# Designing a nanobody against a Pseudomonas DUF1652 domain-containing protein

Target sequence: MFLSALELRNIIESSFLPRRCQCTLSPDMSMTVKVYADGETDQLDLVKTGIDAHQLNGCREINELIAVLRTDLQKHYTEPGHNQGLRKAF

Starting nanobody, numbered sequentially along the chain: QVQLQESGGGLVQAGGSLRLSCAASGTTSNINMMGWYRQAPGKERELVASIYKSDFINYADSVKGRFTISRDNAKNTVYLQMNSLKPEDTAVYYCAVVLSRGSDSERPKAYWGQGTQVTVSS

Backbone model:
């Protein structure tokens, strides 16, 4: 069914626990998701901007977004120059 | 304040099944989400399945079709039915409860269980 903007943001942010995640939604329905590094830090491991929230009106769409964000987060850890010596390749 | 009591972990052969339970007590009227996370040795804790007050349900891709989350609202209890278990499902499984936040600037407030070991032998 329909979710409020606050409910949508809660779902996305809770999907990345225990990492801190901040989901913001602008008046034009453009969504930004920030996923921070582990620990007490302001270092960002993922920033995804320009998400069109008009399309996020059902379980499938929201779950697909979450899956894309998780994949993008994993790519961040496997990119050259970012902690690759501390992360196992699979 | 929310207190979580987990049960149902153990050792099982690949292809087998387990059912996890987690009962929440304390200040339960503002629970927004109940869910299960897992942590394998050397890995980060990750979401397995969650169920929200709105009935929204999310599963990790790796468990979709094999695991089912459900809840009993009268008992404030969440369940995870785990079928077709694989060795890669081996982890400590944590129950989590997330409360409704009071403002846009607050992050979700989470309470965690102590964890229960699930071991799937090949």

All structures and binding changes here are computed predictions, not measurements.

## 1. Positions 52 and 56

Problem: In the binder's CDR2 loop, Tyr52 rests on target Ile11 and hydrogen-bonds to its backbone, while Phe56 contacts target Ile11, Cys59, Ile62 and Asn63. What follows from leucine in place of Tyr52 and tryptophan in place of Phe56?

Solution: The calculation strongly disfavors this design. Leu52 touches target Glu7 and Ile11 but lacks a hydroxyl for the backbone bond. Trp56 shifts toward target Met1 and Leu3, and hydrogen bonds elsewhere disappear. Either substitution could be unsettling the loop.

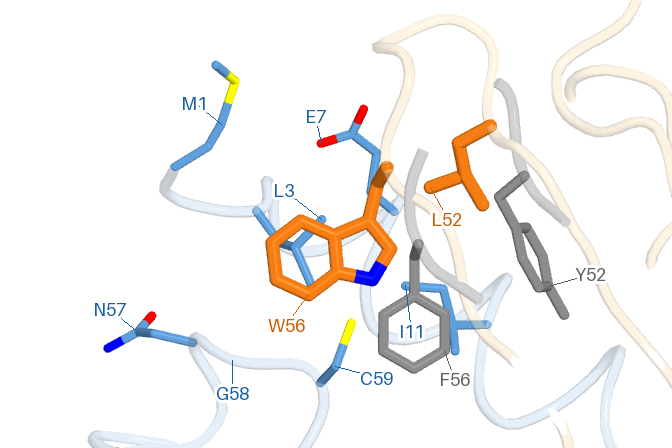
Leucine at 52 and tryptophan at 56 near target Leu3, Ile11 and Cys59, with old side chains gray, new ones orange and target residues blue. Here and below, any dashes link polar atoms that lie close in one sampled model; the text goes by what most predictions agree on, which may be fewer bonds.

## 2. Position 54

Problem: Binder Ser54 only grazes target Leu3. Does asparagine in place of Ser54 matter?

Solution: It is predicted to be harmless but no improvement, so the starting design remains the incumbent. Asn54 brushes target Met1, Leu3, Glu7 and Ile11, probably too lightly to contribute.

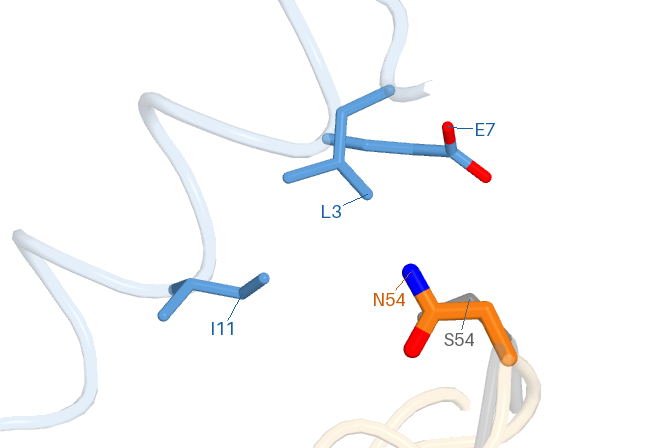
Asparagine at 54 near target Leu3, Glu7 and Ile11.

## 3. Positions 54 and 104

Problem: Asp104, in CDR3, holds target Arg9 through a salt bridge and a backbone hydrogen bond. How does glutamate in place of Asp104 fare, with glycine in place of the peripheral Ser54?

Solution: The pair is computed to be unfavorable. Glu104 preserves those contacts, but Gly54 makes none, and binder Asn58 trades its bonds with target Asn63 and Arg70 for Ser15. Glycine's flexibility may loosen CDR2.

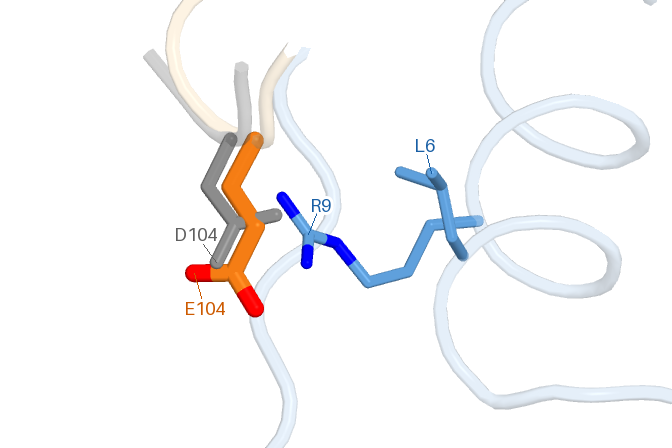
Glutamate at 104 near target Leu6 and Arg9.

## 4. Positions 52 and 58

Problem: Binder Tyr52 engages target Ile11, and binder Asn58 hydrogen-bonds to target Asn63 and Arg70. What about glycine in place of Tyr52 and glutamine in place of Asn58?

Solution: This is predicted to be very harmful. Gly52 has no side chain to cover Ile11, and Gln58 bonds to target Ser15 instead of the former partners. Both changes plausibly contribute.

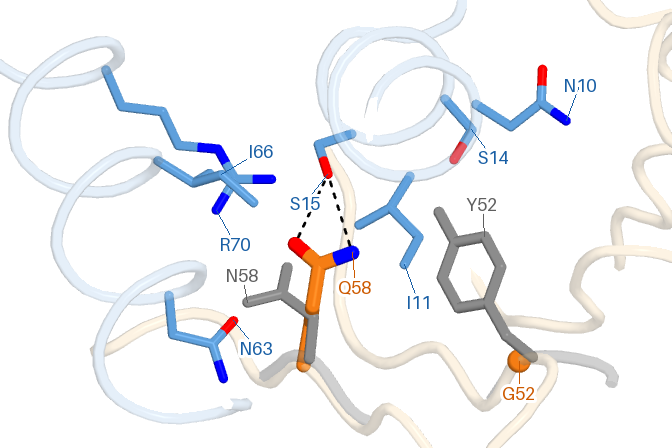
Glycine at 52 and glutamine at 58 near target Ile11, Ser15, Asn63 and Arg70.

## 5. Position 103

Problem: Ser103 in CDR3 has no lasting contact with the target. What does threonine in place of Ser103 do?

Solution: The calculation is indifferent, and serine stays. Threonine also sits clear of the target, so its extra methyl group presumably has nothing to meet.

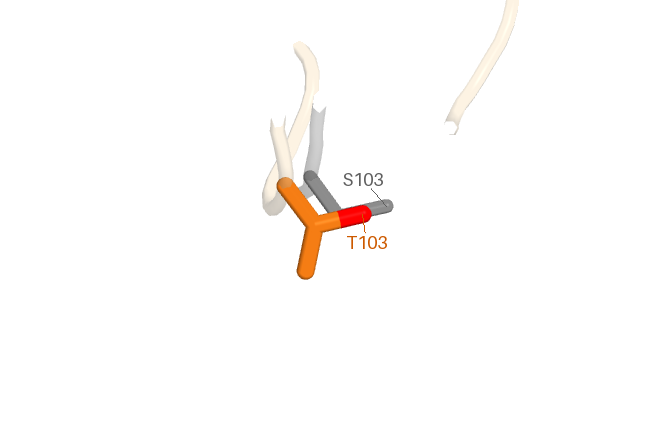
Threonine at 103, with no target residue close enough to draw.

## 6. Positions 52 and 58

Problem: These CDR2 residues hydrogen-bond to target Ile11, Asn63 and Arg70. How would isoleucine in place of Tyr52 and tyrosine in place of Asn58 compare?

Solution: The design is heavily disfavored by the calculation. Ile52 still touches Ile11, and Tyr58 lies against target Asn63 and Ile66, but neither hydrogen-bonds. Their packing apparently cannot replace what the original pair supplies.

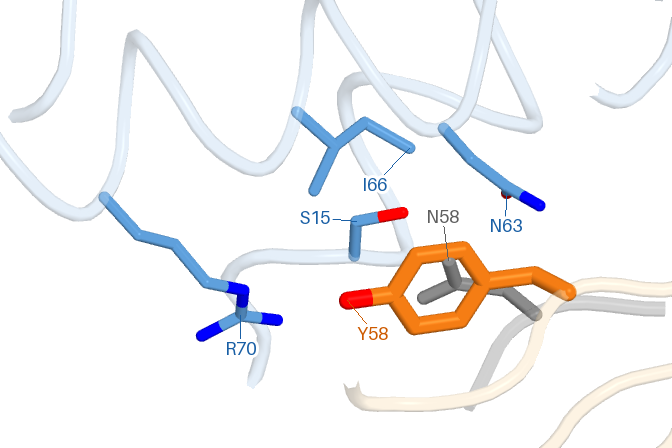
Tyrosine at 58 near target Asn63, Ile66 and Arg70.

## 7. Positions 98 and 101

Problem: In CDR3, Val98 skims target Ser14 and Leu17, while Arg101 touches target Leu6, hydrogen-bonds to Asn10 and pairs with Glu13. What happens with tryptophan in place of both Val98 and Arg101?

Solution: The result is computed to be unfavorable. Trp98 gains contact with target Asn10, Glu13, Ser14 and Leu17, but Trp101 finds no partner, and binder Asn58 and Asp104 lose hydrogen bonds. Those losses seem to outweigh the added packing.

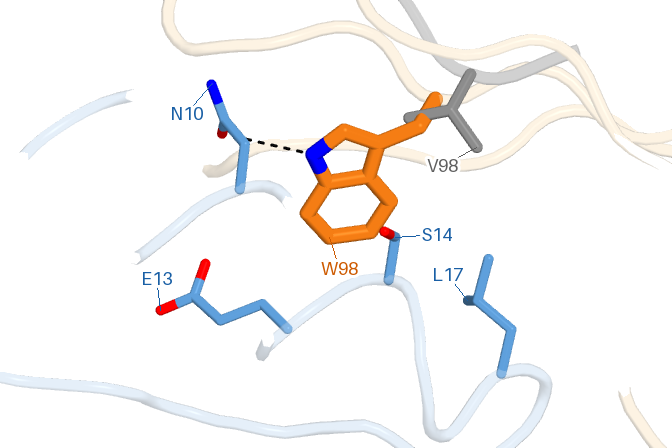
Tryptophan at 98 near target Asn10, Glu13, Ser14 and Leu17.

## 8. Positions 58 and 102

Problem: Binder Asn58 bonds to target Asn63 and Arg70, whereas Gly102 in CDR3 has no steady partner. What comes of valine in place of Asn58 and lysine in place of Gly102?

Solution: Favored by the calculation, this design becomes the incumbent. Val58 meets the hydrophobic target Ile66, binder Tyr59 bonds through its backbone to Asn63, and binder Phe56 leaves Asn63 for target Leu3. A compact nonpolar residue may seat CDR2 better. Lys102 stays off the target, though its contribution cannot be separated.

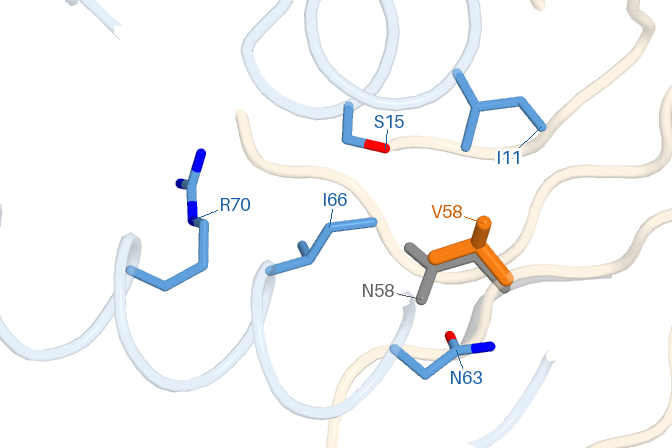
Valine at 58 near target Asn63, Ile66 and Arg70.

## 9. Position 101

Problem: Binder Arg101 contacts target Leu6, Asn10 and Glu13, and lies near the similarly charged target Arg9. What is the effect of proline in place of Arg101?

Solution: Proline is predicted to be helpful and is carried forward. It nestles against Leu6 and Asn10. Target Arg9 loses its salt bridge to binder Asp104 but gains a backbone bond from Glu106 and packing from Arg107. Proline's rigid ring may set CDR3 in a better-fitting shape.

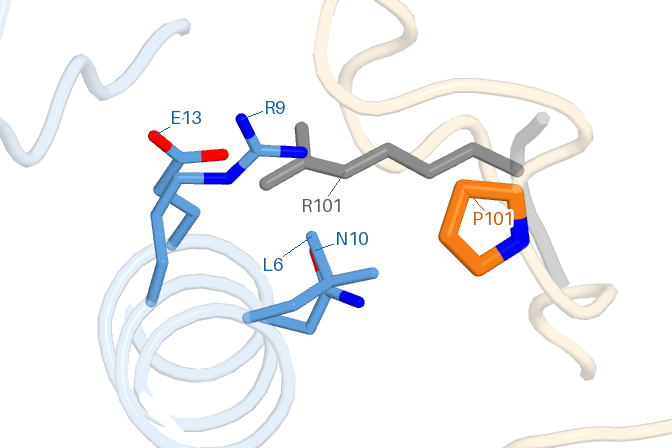
Proline at 101 near target Leu6, Arg9, Asn10 and Glu13.

## 10. Positions 57 and 101

Problem: Binder Ile57 bonds through its backbone to target Asn63, and Pro101 rests on target Leu6 and Asn10. How do asparagine in place of Ile57 and phenylalanine in place of Pro101 perform?

Solution: The calculation disfavors them. Asn57 keeps the backbone bond and Phe101 even adds target Arg9, so the contacts do not explain the decline. Lost proline rigidity is one possibility.

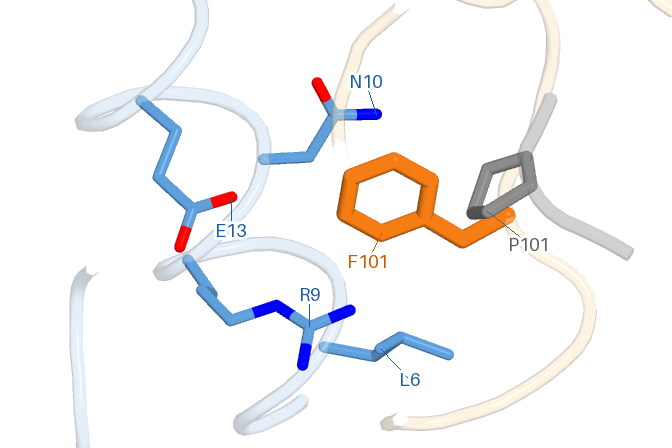
Phenylalanine at 101 near target Leu6, Arg9 and Asn10.

## 11. Position 108

Problem: Pro108 in CDR3 lies against target Glu13 and Ser14. What results from tyrosine in place of Pro108?

Solution: It is computed to be highly unfavorable. Tyr108 touches the same residues, and binder Tyr52 and Ala110 gain contacts, none of which accounts for the drop. The loop may depend on proline's constrained backbone.

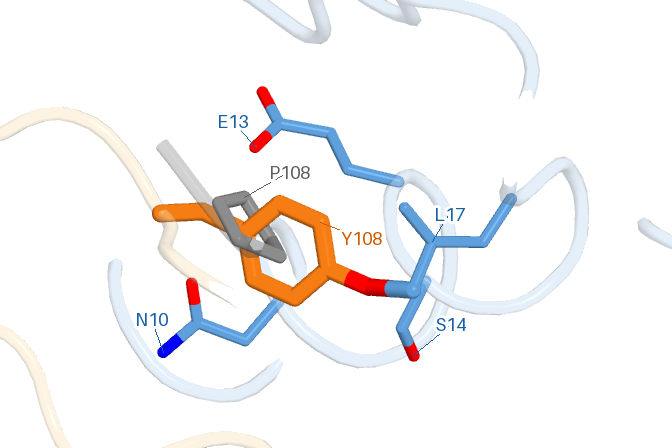
Tyrosine at 108 near target Glu13, Ser14 and Leu17.

## 12. Positions 56 and 58

Problem: Binder Phe56 now sits among target Met1, Leu3, Ile11, Cys59 and Ile62, with Val58 against target Ile66. What about arginine in place of Phe56 and alanine in place of Val58?

Solution: The pair is predicted to be severely harmful, and no reliable bound arrangement emerges. Putting a charge into a hydrophobic patch while trimming nearby packing is a likely cause.

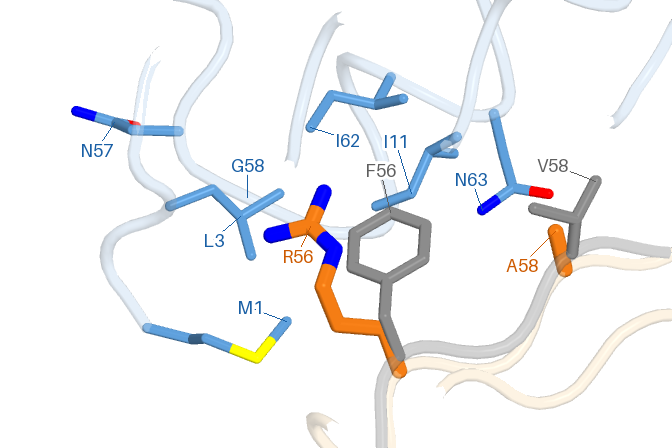
Arginine at 56 and alanine at 58, laid onto the incumbent's pose near target Leu3, Ile11 and Ile62.

## 13. Positions 52 and 107

Problem: Binder Tyr52 holds target Ile11, while Arg107 in CDR3 lies along target Arg9 and forms a salt bridge with Glu13. How do glutamate in place of Tyr52 and threonine in place of Arg107 fare?

Solution: They are strongly disfavored by the calculation, which cannot place the binder with confidence. A charge beside nonpolar Ile11, the loss of the salt bridge, or both could be responsible.

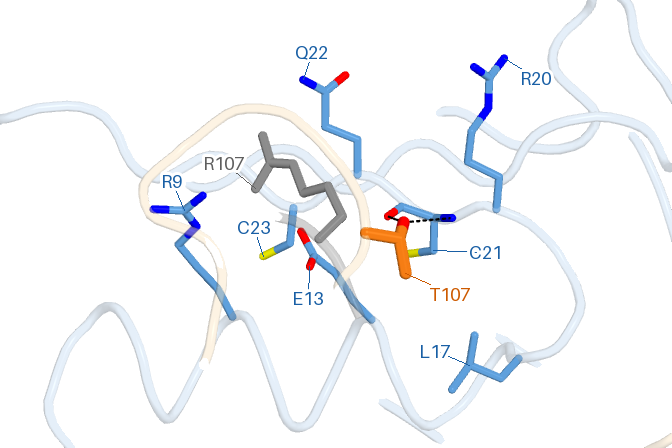
Threonine at 107 with target Arg9, Glu13 and Arg20.

## 14. Position 101

Problem: Binder Pro101 contacts target Leu6 and Asn10. What does histidine in place of Pro101 bring?

Solution: Histidine is predicted to be harmful. It hydrogen-bonds to Asn10 but gives up the packing, and binder Glu106 and Arg107 disengage from target Arg9. This again suggests that proline organizes the loop.

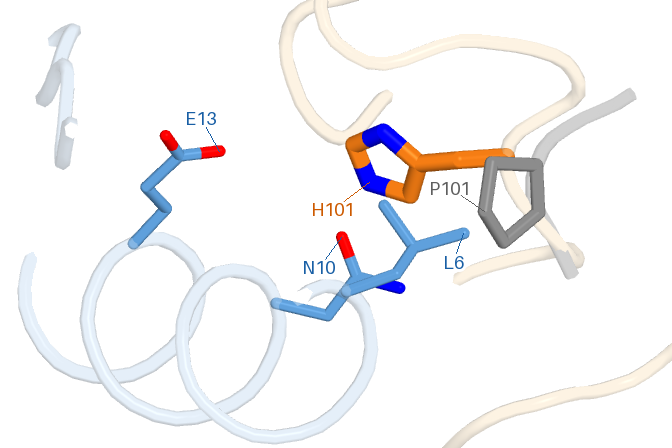
Histidine at 101 near target Leu6, Asn10 and Glu13.

## 15. Positions 32 and 108

Problem: Asn32 in CDR1 just reaches target Asn10, and binder Pro108 covers target Glu13 and Ser14. What follows from glutamate in place of Asn32 and serine in place of Pro108?

Solution: The combination is computed to be very unfavorable. Glu32 touches Asn10 but approaches the negative target Glu7. Ser108 exchanges its packing for a bond to Asn10, and binder Tyr59 and Glu106 lose backbone bonds. Repulsion and a looser CDR3 are both plausible causes.

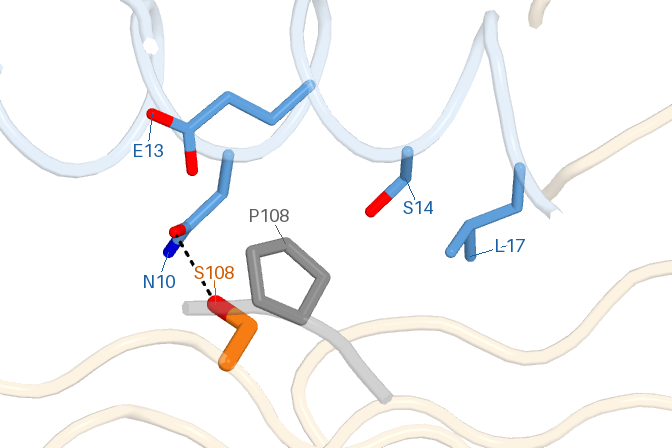
Serine at 108 near target Asn10, Glu13 and Ser14.

## 16. Positions 54 and 99

Problem: Binder Ser54 lightly brushes target Leu3 and Glu7, and Leu99 in CDR3 has no persistent contact. Do asparagine in place of Ser54 and tyrosine in place of Leu99 change anything?

Solution: The calculation favors this design, making it the incumbent. Asn54 only grazes target Met1, Leu3 and Glu7, and Tyr99 stays clear, so contacts leave the gain unexplained. Asn54 alone is neutral in design 2, which hints at Tyr99, but the background differs.

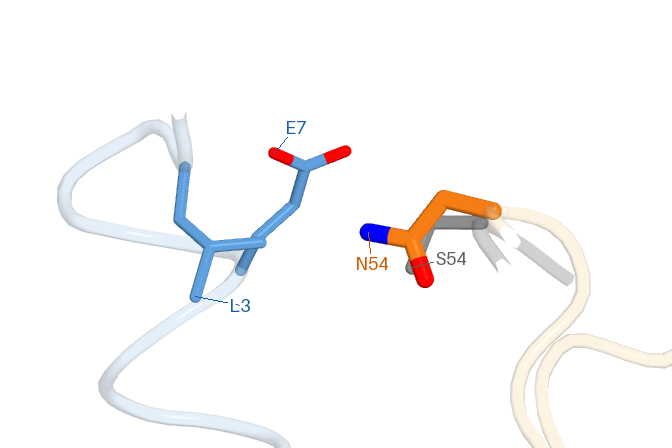
Asparagine at 54 near target Leu3 and Glu7.

## 17. Position 58

Problem: Binder Val58 leans on target Ile66. How does glutamine in place of Val58 compare?

Solution: Glutamine is predicted to be very harmful, and valine stays. Gln58 hydrogen-bonds to target Ser15 and Asn63 but abandons Ile66, while binder Tyr52 and Tyr59 lose their hydrogen bonds. The longer polar side chain probably displaces CDR2.

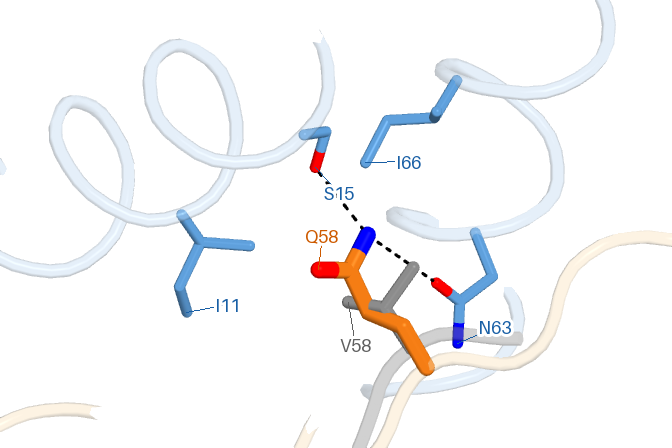
Glutamine at 58 near target Ser15, Asn63 and Ile66.

## What this target wants

Design 16 is the best overall and is strongly favored over the start by the calculation. It carries Asn54, Val58, Tyr99, Pro101 and Lys102, and its interface is confidently predicted.

Final sequence: QVQLQESGGGLVQAGGSLRLSCAASGTTSNINMMGWYRQAPGKERELVASIYKNDFIVYADSVKGRFTISRDNAKNTVYLQMNSLKPEDTAVYYCAVVYSPKSDSERPKAYWGQGTQVTVSS

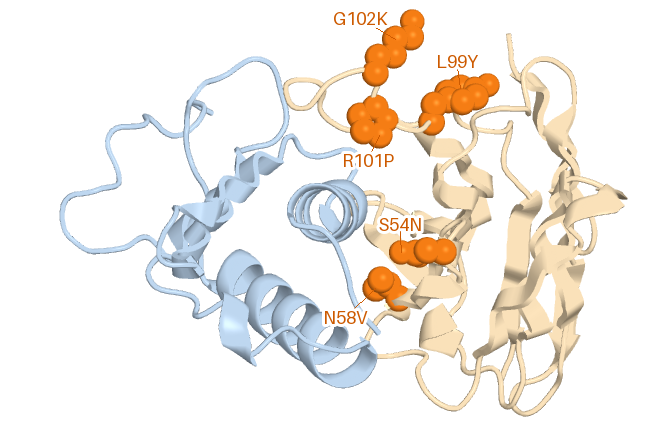
The final complex, with the target pale blue, the binder pale orange and side chains that differ from the start as orange spheres.

In CDR2, the predictions favor tyrosine at 52 to cover target Ile11 and bond to its backbone, and phenylalanine at 56 for the neighboring hydrophobic patch, although neither position is varied alone. At 58 they favor a compact nonpolar valine against target Ile66, with the adjacent backbone bonding to target Asn63.

In CDR3, they favor prolines at 101 and 108 along the target helix, while Arg107 pairs with target Glu13. Binder framework residues, including Tyr37, Glu44, Glu46 and Trp112, add modelled contacts that remain untested.

The predictions argue against glutamine at 58, against replacing either proline and, less certainly, against charges at 52 or 56. Extra bulk or a new hydrogen bond tends to be disfavored when it costs contacts elsewhere in the loops.